User: A tryptophan in a loop marks one edge of this site on a Crp/Fnr family transcriptional regulator from Bacillota. How does a 66-residue minibinder sit against it?

Target sequence: MESINYEALALEESEKNVIREYGTVVHYPKGQIVFSAGDTADRIYLIEEGYVKIYRLTMDGRKVTVGSMRSPGQLMGLAETLYHGERTCFAGAINDSTLVVVRKSCFERLLGRHPSIALKVATTLGVRMREAEAIIQEMVSWQVPGRLAMLLLKMSERTGIETETGTKIALRLTHEELACMIGTSRQTVTSLLNMFKQEGSIAIEEREMYILETEKLKKWIV

Starting binder: SSKTKWDLMSEGQKEYFISILARLAEVDPELFVLVLDALQKKGQVSPEQADEILEEVEEAIERKNQ

The predicted pose of the binder on its target:
């Protein structure tokens, strides 16, 4: 997946001023909860000063941070508020923080009056959706690494040639052919082979594939 | 119950799954939490395993920022 230029999606100072006009400045002391899991999502937040963590509680009440820290200039609570859902996480001030709080109805009015901000918000959400979709597709195939590892080991057993580098797999298959055999995309096979190379279980040299450490590869198989 | 899908996964499969969840958490932490909750409700992970996954995802994100 290609990198996305998040800097181009950042709010300009003039855009932040518009948000300030539609919202109310609220101070959150260090450790103050900004919103809680289960709350109705009815407002968005612009971080003016300070930092906010997004977290979940474990069964025994420990805080575990999920995702990146929110920093000045960022909007928070956006998607859930626009579709009028519930918060799924907690948000809490890491240090003394100042946020601009904008109620849903005010924010919708802001978007109606400021098409450039509306377009930027929509683009940001669209980019996040495409990224999440790609990641979820990888999750659906979460047994695929094991199937690829098993295929490589079987090919090694049938056609392997021992060399100083490792067991060379004599049969050459394209990434697309491997993908067809194990029921995934070509892109996923490429990513998995790179991961196997990085962990040192295989090597690919001059278009030849070598099994370096059978046990590392087997760890992908249940 | 005694065995979840998580219990049946190899060490490498768990590492791969954690890496995917960490990427999801960075992109959309709310969706990450919904996915984890769904896995628990379907019995694919236990409550204890869900907490372990949360902590491993947090660690994976921290390491990635090196």
């Amino acid at each position: 997946m290609e990198s996305i230029n998040y800097e181009a999606l950042a709010l300009e100072e003039s855009e932040k001023n518009v948000i300030r006009e539609y919202g109310t400045v609220v101070h959150y002391p260090k450790g103050q909860i900004v919103f809680s899991a289960g709350d109705t999502a009815d407002r968005i937040y612009l971080i003016e000063e300070g930092y906010v963590k997004i977290y979940r509680l474990t069964m025994d009440g420990r805080k575990v941070t999920v995702g990146s820290m929110r920093s000045p200039g960022q909007l928070m609570g956006l998607a859930e508020t626009l579709y009028h859902g519930e918060r799924t996480c907690f948000a809490g001030a890491i240090n003394d923080s100042t946020l601009v709080v904008v109620r849903k109805s005010c924010f919708e009015r802001l978007l109606g009056r400021h098409p450039s901000i509306a377009l930027k918000v929509a683009t940001t959400l669209g980019v996040r959706m495409r990224e999440a979709e790609a990641i979820i597709q990888e999750m659906v195939s979460w047994q695929v690494p094991g199937r690829l590892a098993m295929l490589l080991l079987k090919m090694s057993e049938r056609t392997g040639i021992e060399t100083e580098t490792g067991t060379k797999i004599a049969l050459r298959l394209t990434h697309e052919e491997l993908a067809c055999m194990i029921g995934t995309s070509r892109q996923t096979v490429t990513s998995l082979l790179n991961m196997f190379k990085q962990e040192g279980s295989i090597a690919i040299e001059e278009r030849e594939m070598y099994i370096l450490e059978t046990e590392k590869l087997k760890k992908w198989i249940v | 119950s005694s065995k979840t899908k998580w219990d049946l996964m190899s060490e490498g499969q768990k590492e791969y799954f954690i890496s995917i969840l960490a990427r999801l958490a960075e992109v959309d932490p709310e969706l990450f939490v919904l996915v984890l909750d769904a896995l628990q409700k379907k019995g694919q992970v236990s409550p204890e395993q869900a907490d372990e996954i949360l902590e491993e995802v947090e660690e994976a994100i921290e390491r990635k920022n090196q």

Advisor: Every structure and binding outcome here is a computer prediction, with nothing measured. Binder helix 1 runs from that tryptophan, W142, along the target helix bearing I135, E138 and M139. Helices 2 and 3 meet the target strands around R56, V64 and V66.

User: What does E55I/N65H do to the starting binder?

Advisor: It is predicted to improve binding, so this mutant becomes the current lead. In helix 3, position 55 trades a salt bridge to target R62 for packing against the same arginine. Position 65 makes no stable contact before or after. That points toward I55, though neither replacement is tested alone.

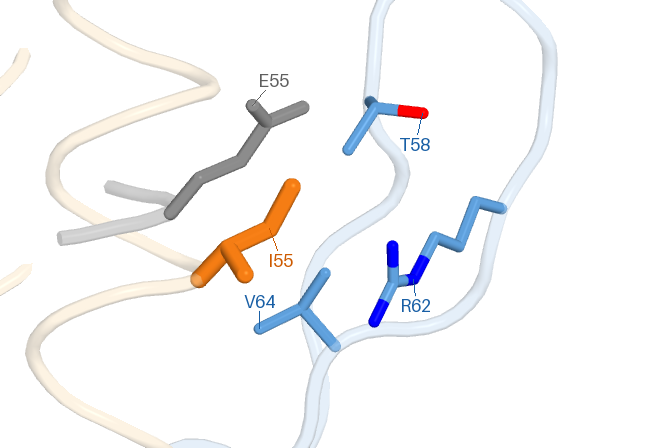
E55I beside target T58, R62 and V64, with the old side chain gray, the new one orange and target residues blue. Dashes in these pictures mark polar contacts in a single prediction; the text goes by what most predictions agree on, which may be fewer bonds.

User: And E58L, in the same helix?

Advisor: Computed binding goes down sharply. Binder E58 rests on target V64 and hydrogen-bonds to the backbone of T65, whereas leucine only grazes them. Its side chain cannot hydrogen-bond, which probably accounts for the loss despite new salt bridges elsewhere.

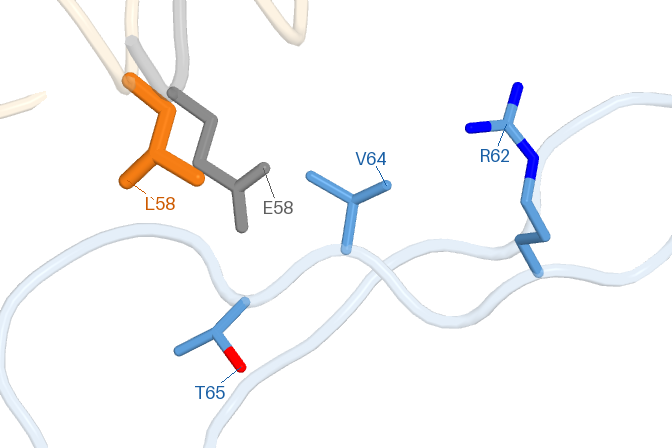
E58L near target R62, V64 and T65.

User: How about E15R/R23K/L24T/F32R?

Advisor: This mutant is predicted to impair binding severely, and it has no reliable placement. In the current lead, R23 pairs with target E138, L24 covers target A132 and I135, and F32 lies on target V66; E15 is peripheral. Making two hydrophobic contacts polar is a plausible cause, but the effects cannot be separated.

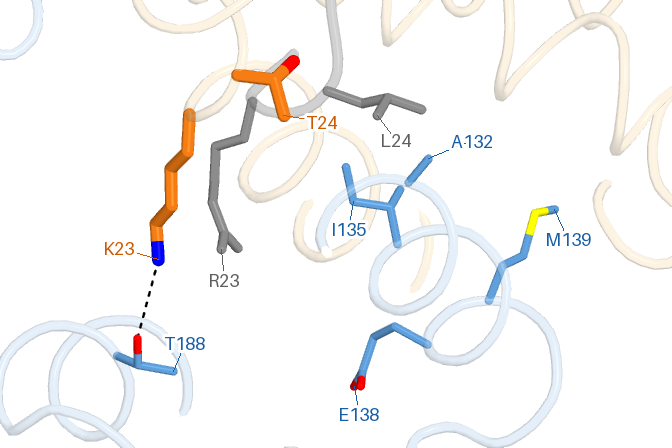
L24T and R23K with target A132, I135, E138, M139 and T188.

User: What happens with L54K?

Advisor: Computed binding drops. The helix 3 leucine lies against target R56 and V64. Lysine still reaches V64 but brings a positive charge close to R56, and binder D37 loses its salt bridge to that arginine. Repulsion is the likely explanation.

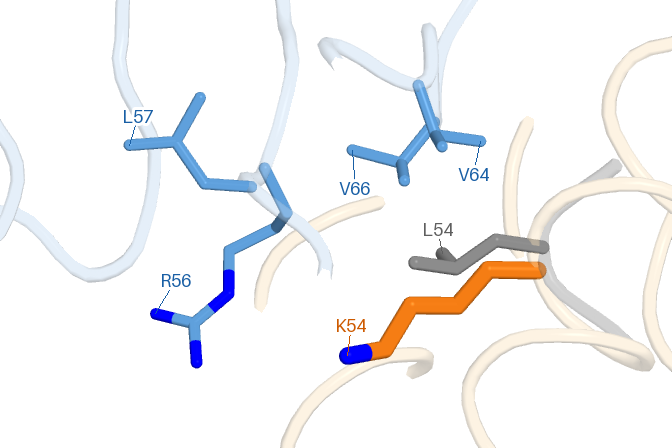
L54K among target R56, L57, V64 and V66.

User: What about Y16F/D28I?

Advisor: The pair is predicted to impair binding greatly. In helix 1, phenylalanine keeps much of the tyrosine's packing, including target W142 and P145, but loses W220 and lacks the hydroxyl that bonds to target E138. Loop position 28 goes from brushing target R128 to packing on it, while giving up a complementary charge. Either replacement could be responsible.

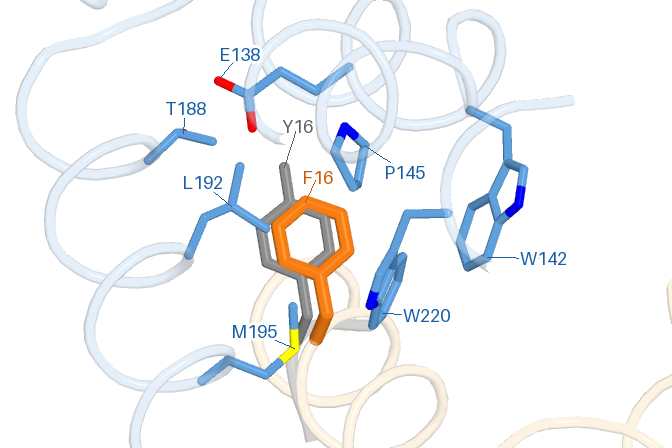
Y16F with target E138, W142, P145, T188, L192, M195 and W220.

User: And L21R/L24Y/L31A/E58Q?

Advisor: Computed binding falls steeply, and the model cannot settle on a pose. Binder L21, L24 and L31 cover target M139, A132, I135 and I136 between them. Adding charge, adding bulk and trimming a side chain may together spoil that hydrophobic fit, and the E58 hydrogen bond to target T65 is also at stake.

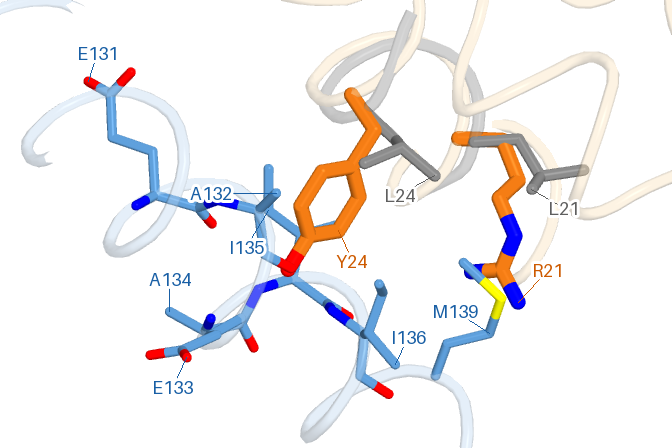
L24Y and L21R, with the mutant laid onto the earlier pose, beside target E131 through I136 and M139.

User: What does I61N do?

Advisor: Predicted binding stays about the same, and the current lead is kept. The helix 3 isoleucine only skims target G67 and asparagine finds no lasting partner, so there seems little to lose here.

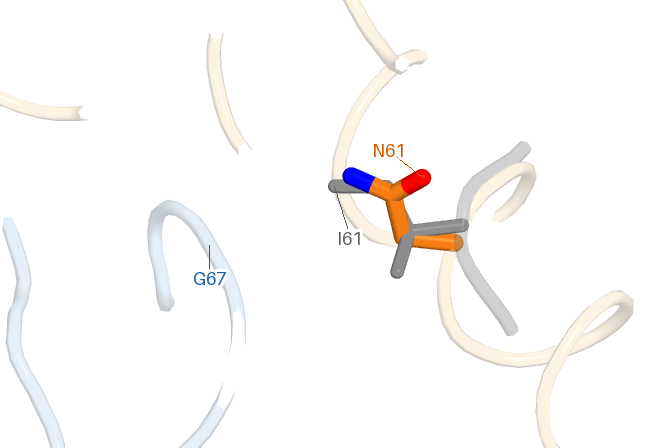
I61N near target G67.

User: What about S10G/I20K/E26D/I61N?

Advisor: Computed binding goes up, making this the current lead. The binder shifts, and G10, replacing a serine that hardly meets the target, forms a backbone hydrogen bond with target G183. K20 swaps isoleucine's packing on target E138 and M139 for salt bridges to E131 and E138, while leaning on I135. D26, unlike the loosely engaged glutamate, hydrogen-bonds to target S68 and pairs with R70. N61 stays marginal.

Binder K5 also gains bonds to the backbone of target V140 and W142, while Y16 leaves W142 and P145. The added polar pairing probably helps, but no single replacement can take the credit.

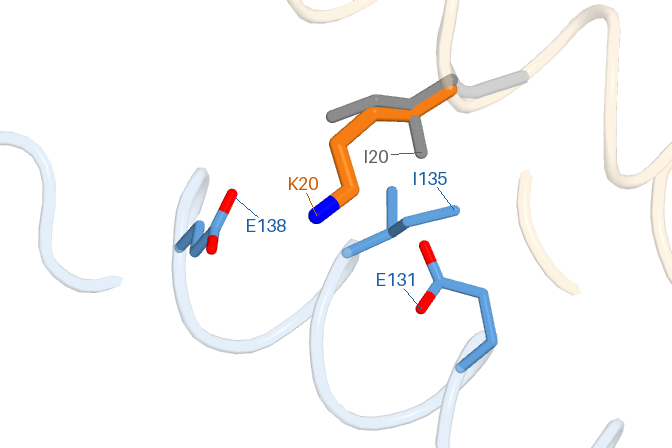
I20K with target E131, I135 and E138, the old binder laid onto the new pose.

User: How does D28P/A38E fare?

Advisor: It is predicted to impair binding heavily. In the current lead, binder D28 forms a salt bridge with target R128, which proline cannot supply. E38, in helix 2, finds no steady partner. The pose shifts and binder K5 loses its hydrogen bonds. The missing bridge may matter, as may a stiffer loop.

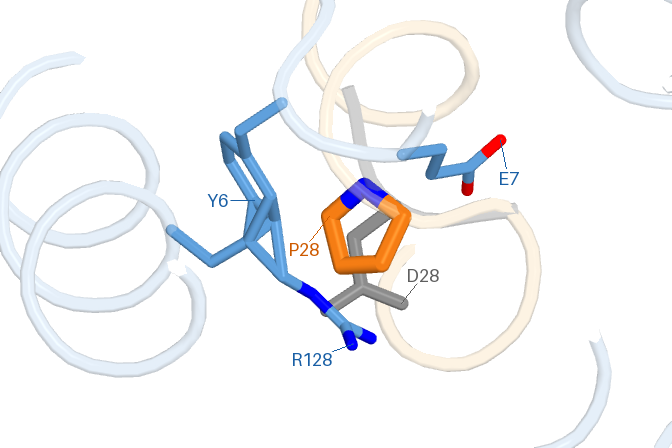
D28P with target Y6, E7 and R128, the old binder laid onto the new pose.

User: And L31F/L39I/K42R/I55K?

Advisor: Computed binding takes a large fall as the binder moves. F31 keeps target A132 but loses R128. Positions 39 and 42 both let go of target I136, and 39 also leaves M139. K55 no longer packs on target R62. Packing thins in both helices 2 and 3, so the damage may be shared.

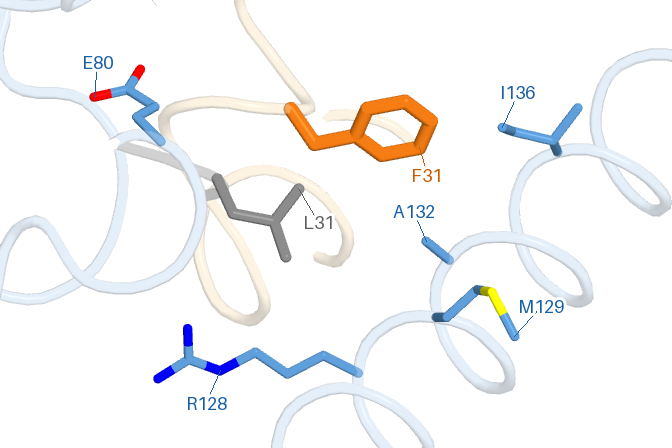
L31F among target E80, R128, M129, A132 and I136.

User: What about F17L alone?

Advisor: That replacement is predicted to impair binding. Both side chains lie on target E138 and M139, so the direct contacts do not explain it. Binder Y16 loses its hydrogen bond to E138, and K5 its bond to target W142, suggesting that the ring helps seat helix 1.

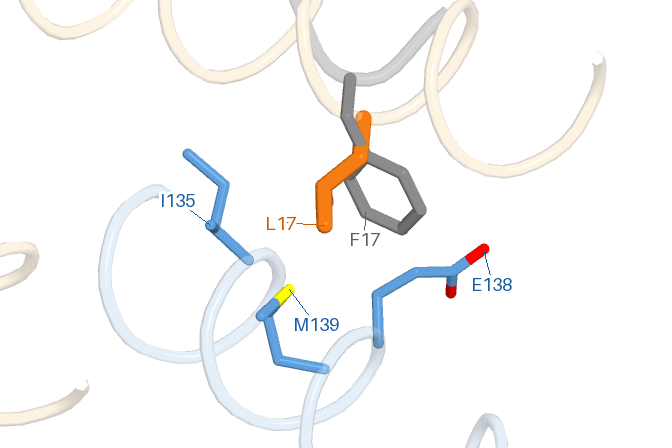
F17L beside target I135, E138 and M139.

User: And F17W/L24Q/A25R/N61Q?

Advisor: Computed binding goes far down, with a shifted pose. W17 adds contact with target W142, and R25 hydrogen-bonds to the backbone of target T65, while Q61 has no stable partner. However, Q24 loses target Y6 and A132, and binder K20 and L21 leave target I135. The new contacts apparently fail to offset weaker coverage of that helix.

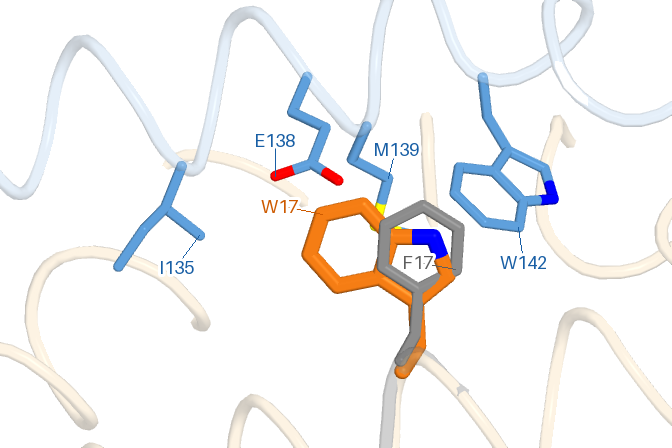
F17W with target I135, E138, M139 and W142, the old binder laid onto the new pose.

User: What does D37E do?

Advisor: It is predicted to improve binding and is carried into the current lead. Either acid forms a salt bridge from helix 2 to target R56. Glutamate's extra methylene may allow better geometry, though the contacts themselves show no difference.

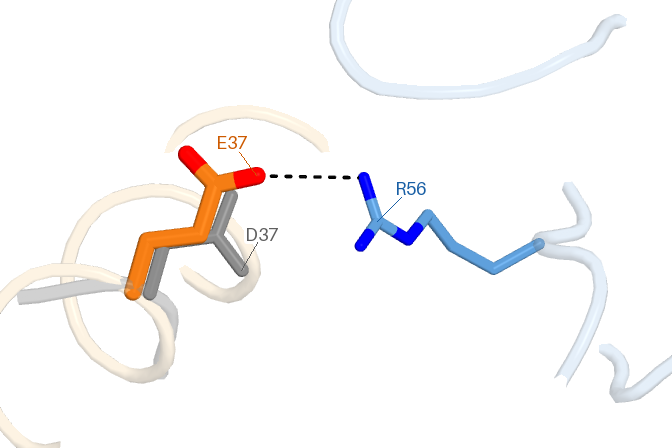
D37E facing target R56.

User: How about F17E/A25E/E30A/E37N?

Advisor: Computed binding plunges, leaving no trustworthy pose. In the current lead, E30 pairs with target R87 and hydrogen-bonds to T88, and E37 pairs with target R56. Both lose their charge, while an acid replaces the F17 ring beside target E138 and another replaces the lightly engaged A25. Several of these could contribute.

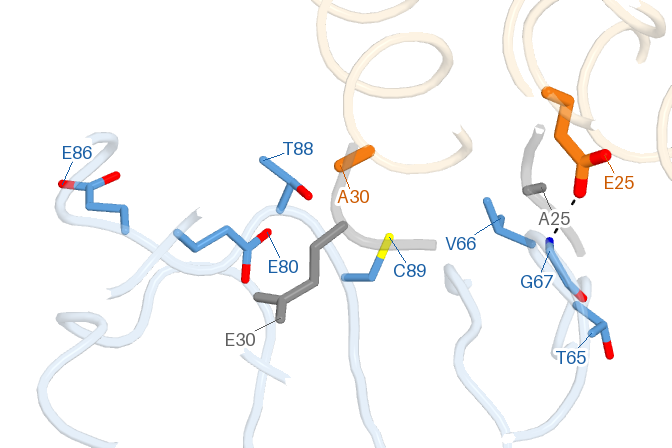
E30A and A25E with target T65, V66, G67, E80, E86, T88 and C89.

User: And L31Y?

Advisor: Predicted binding declines. The helix 2 leucine contacts target R128 and A132, but tyrosine keeps only A132, as phenylalanine does in the earlier mutant. Binder K5, L8 and G10 also lose hydrogen bonds. A bulky ring may fit poorly enough to disturb distant contacts.

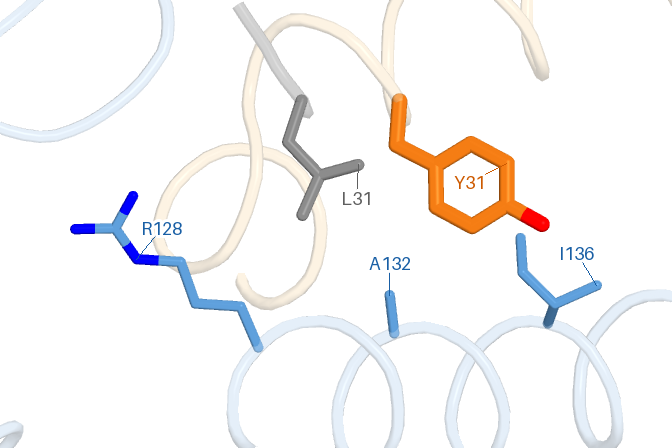
L31Y beside target R128, A132 and I136.

User: What about D51E?

Advisor: Computed binding is essentially unchanged, so D51 stays. Either acid in helix 3 rests on target T58 and M59 and bonds to the M59 backbone. Binder P47, E48 and I55 lose their packing without evident cost.

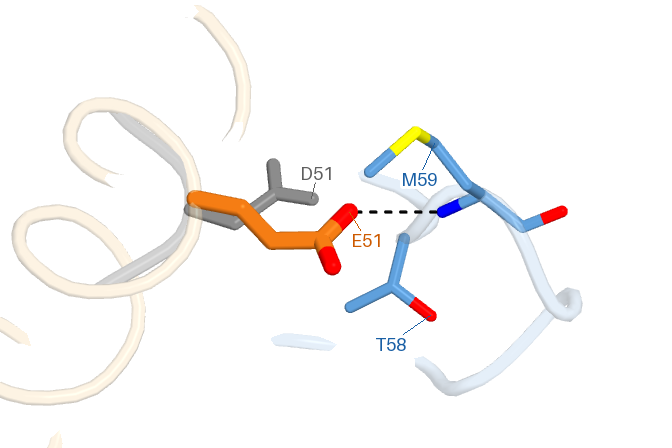
D51E with target T58 and M59.

User: Which design comes out best overall?

Advisor: The one carrying S10G/I20K/E26D/D37E/E55I/I61N/N65H. Its predicted binding is far better than the starting binder's, with a confidently modelled interface.

Final binder: SSKTKWDLMGEGQKEYFISKLARLADVDPELFVLVLEALQKKGQVSPEQADEILIEVEEANERKHQ

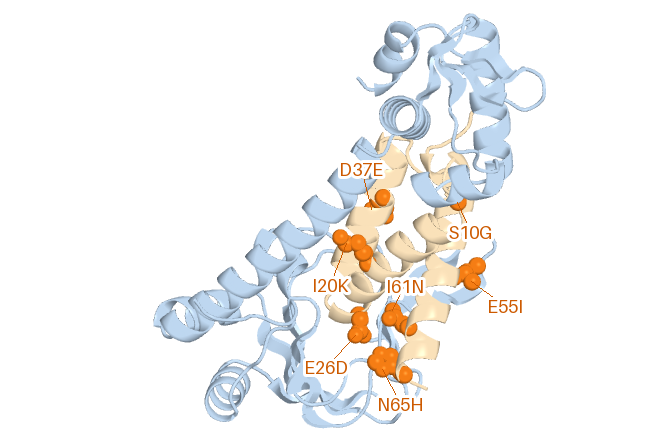
The whole final complex, with the target pale blue, the binder pale orange and side chains that differ from the start as orange spheres.

User: So what does this target want from a binder?

Advisor: The predictions favor hydrophobic coverage of target A132, I135, I136 and M139, with polar partners around it. Single replacements support phenylalanine over leucine at binder position 17 and leucine over tyrosine at 31. They also favor glutamate at 37 and leucine at 54, both against target R56, and glutamate at 58 for the backbone of target T65.

Combined mutants suggest, less firmly, keeping binder L21, L24 and L39 on the hydrophobic patch, Y16 for target E138, and acids at 26, 28 and 30 for target R70, R128 and R87. G10, K20 and I55 belong to favored combinations, although K20 retains only its packing on target I135 in the final model. Binder positions 51 and 61 tolerate the replacements tried.

The predictions argue against a positive charge beside target R56, an aromatic ring at binder position 31, leucine in place of the hydrogen-bonding E58, and polar residues in place of the leucines covering the target helix.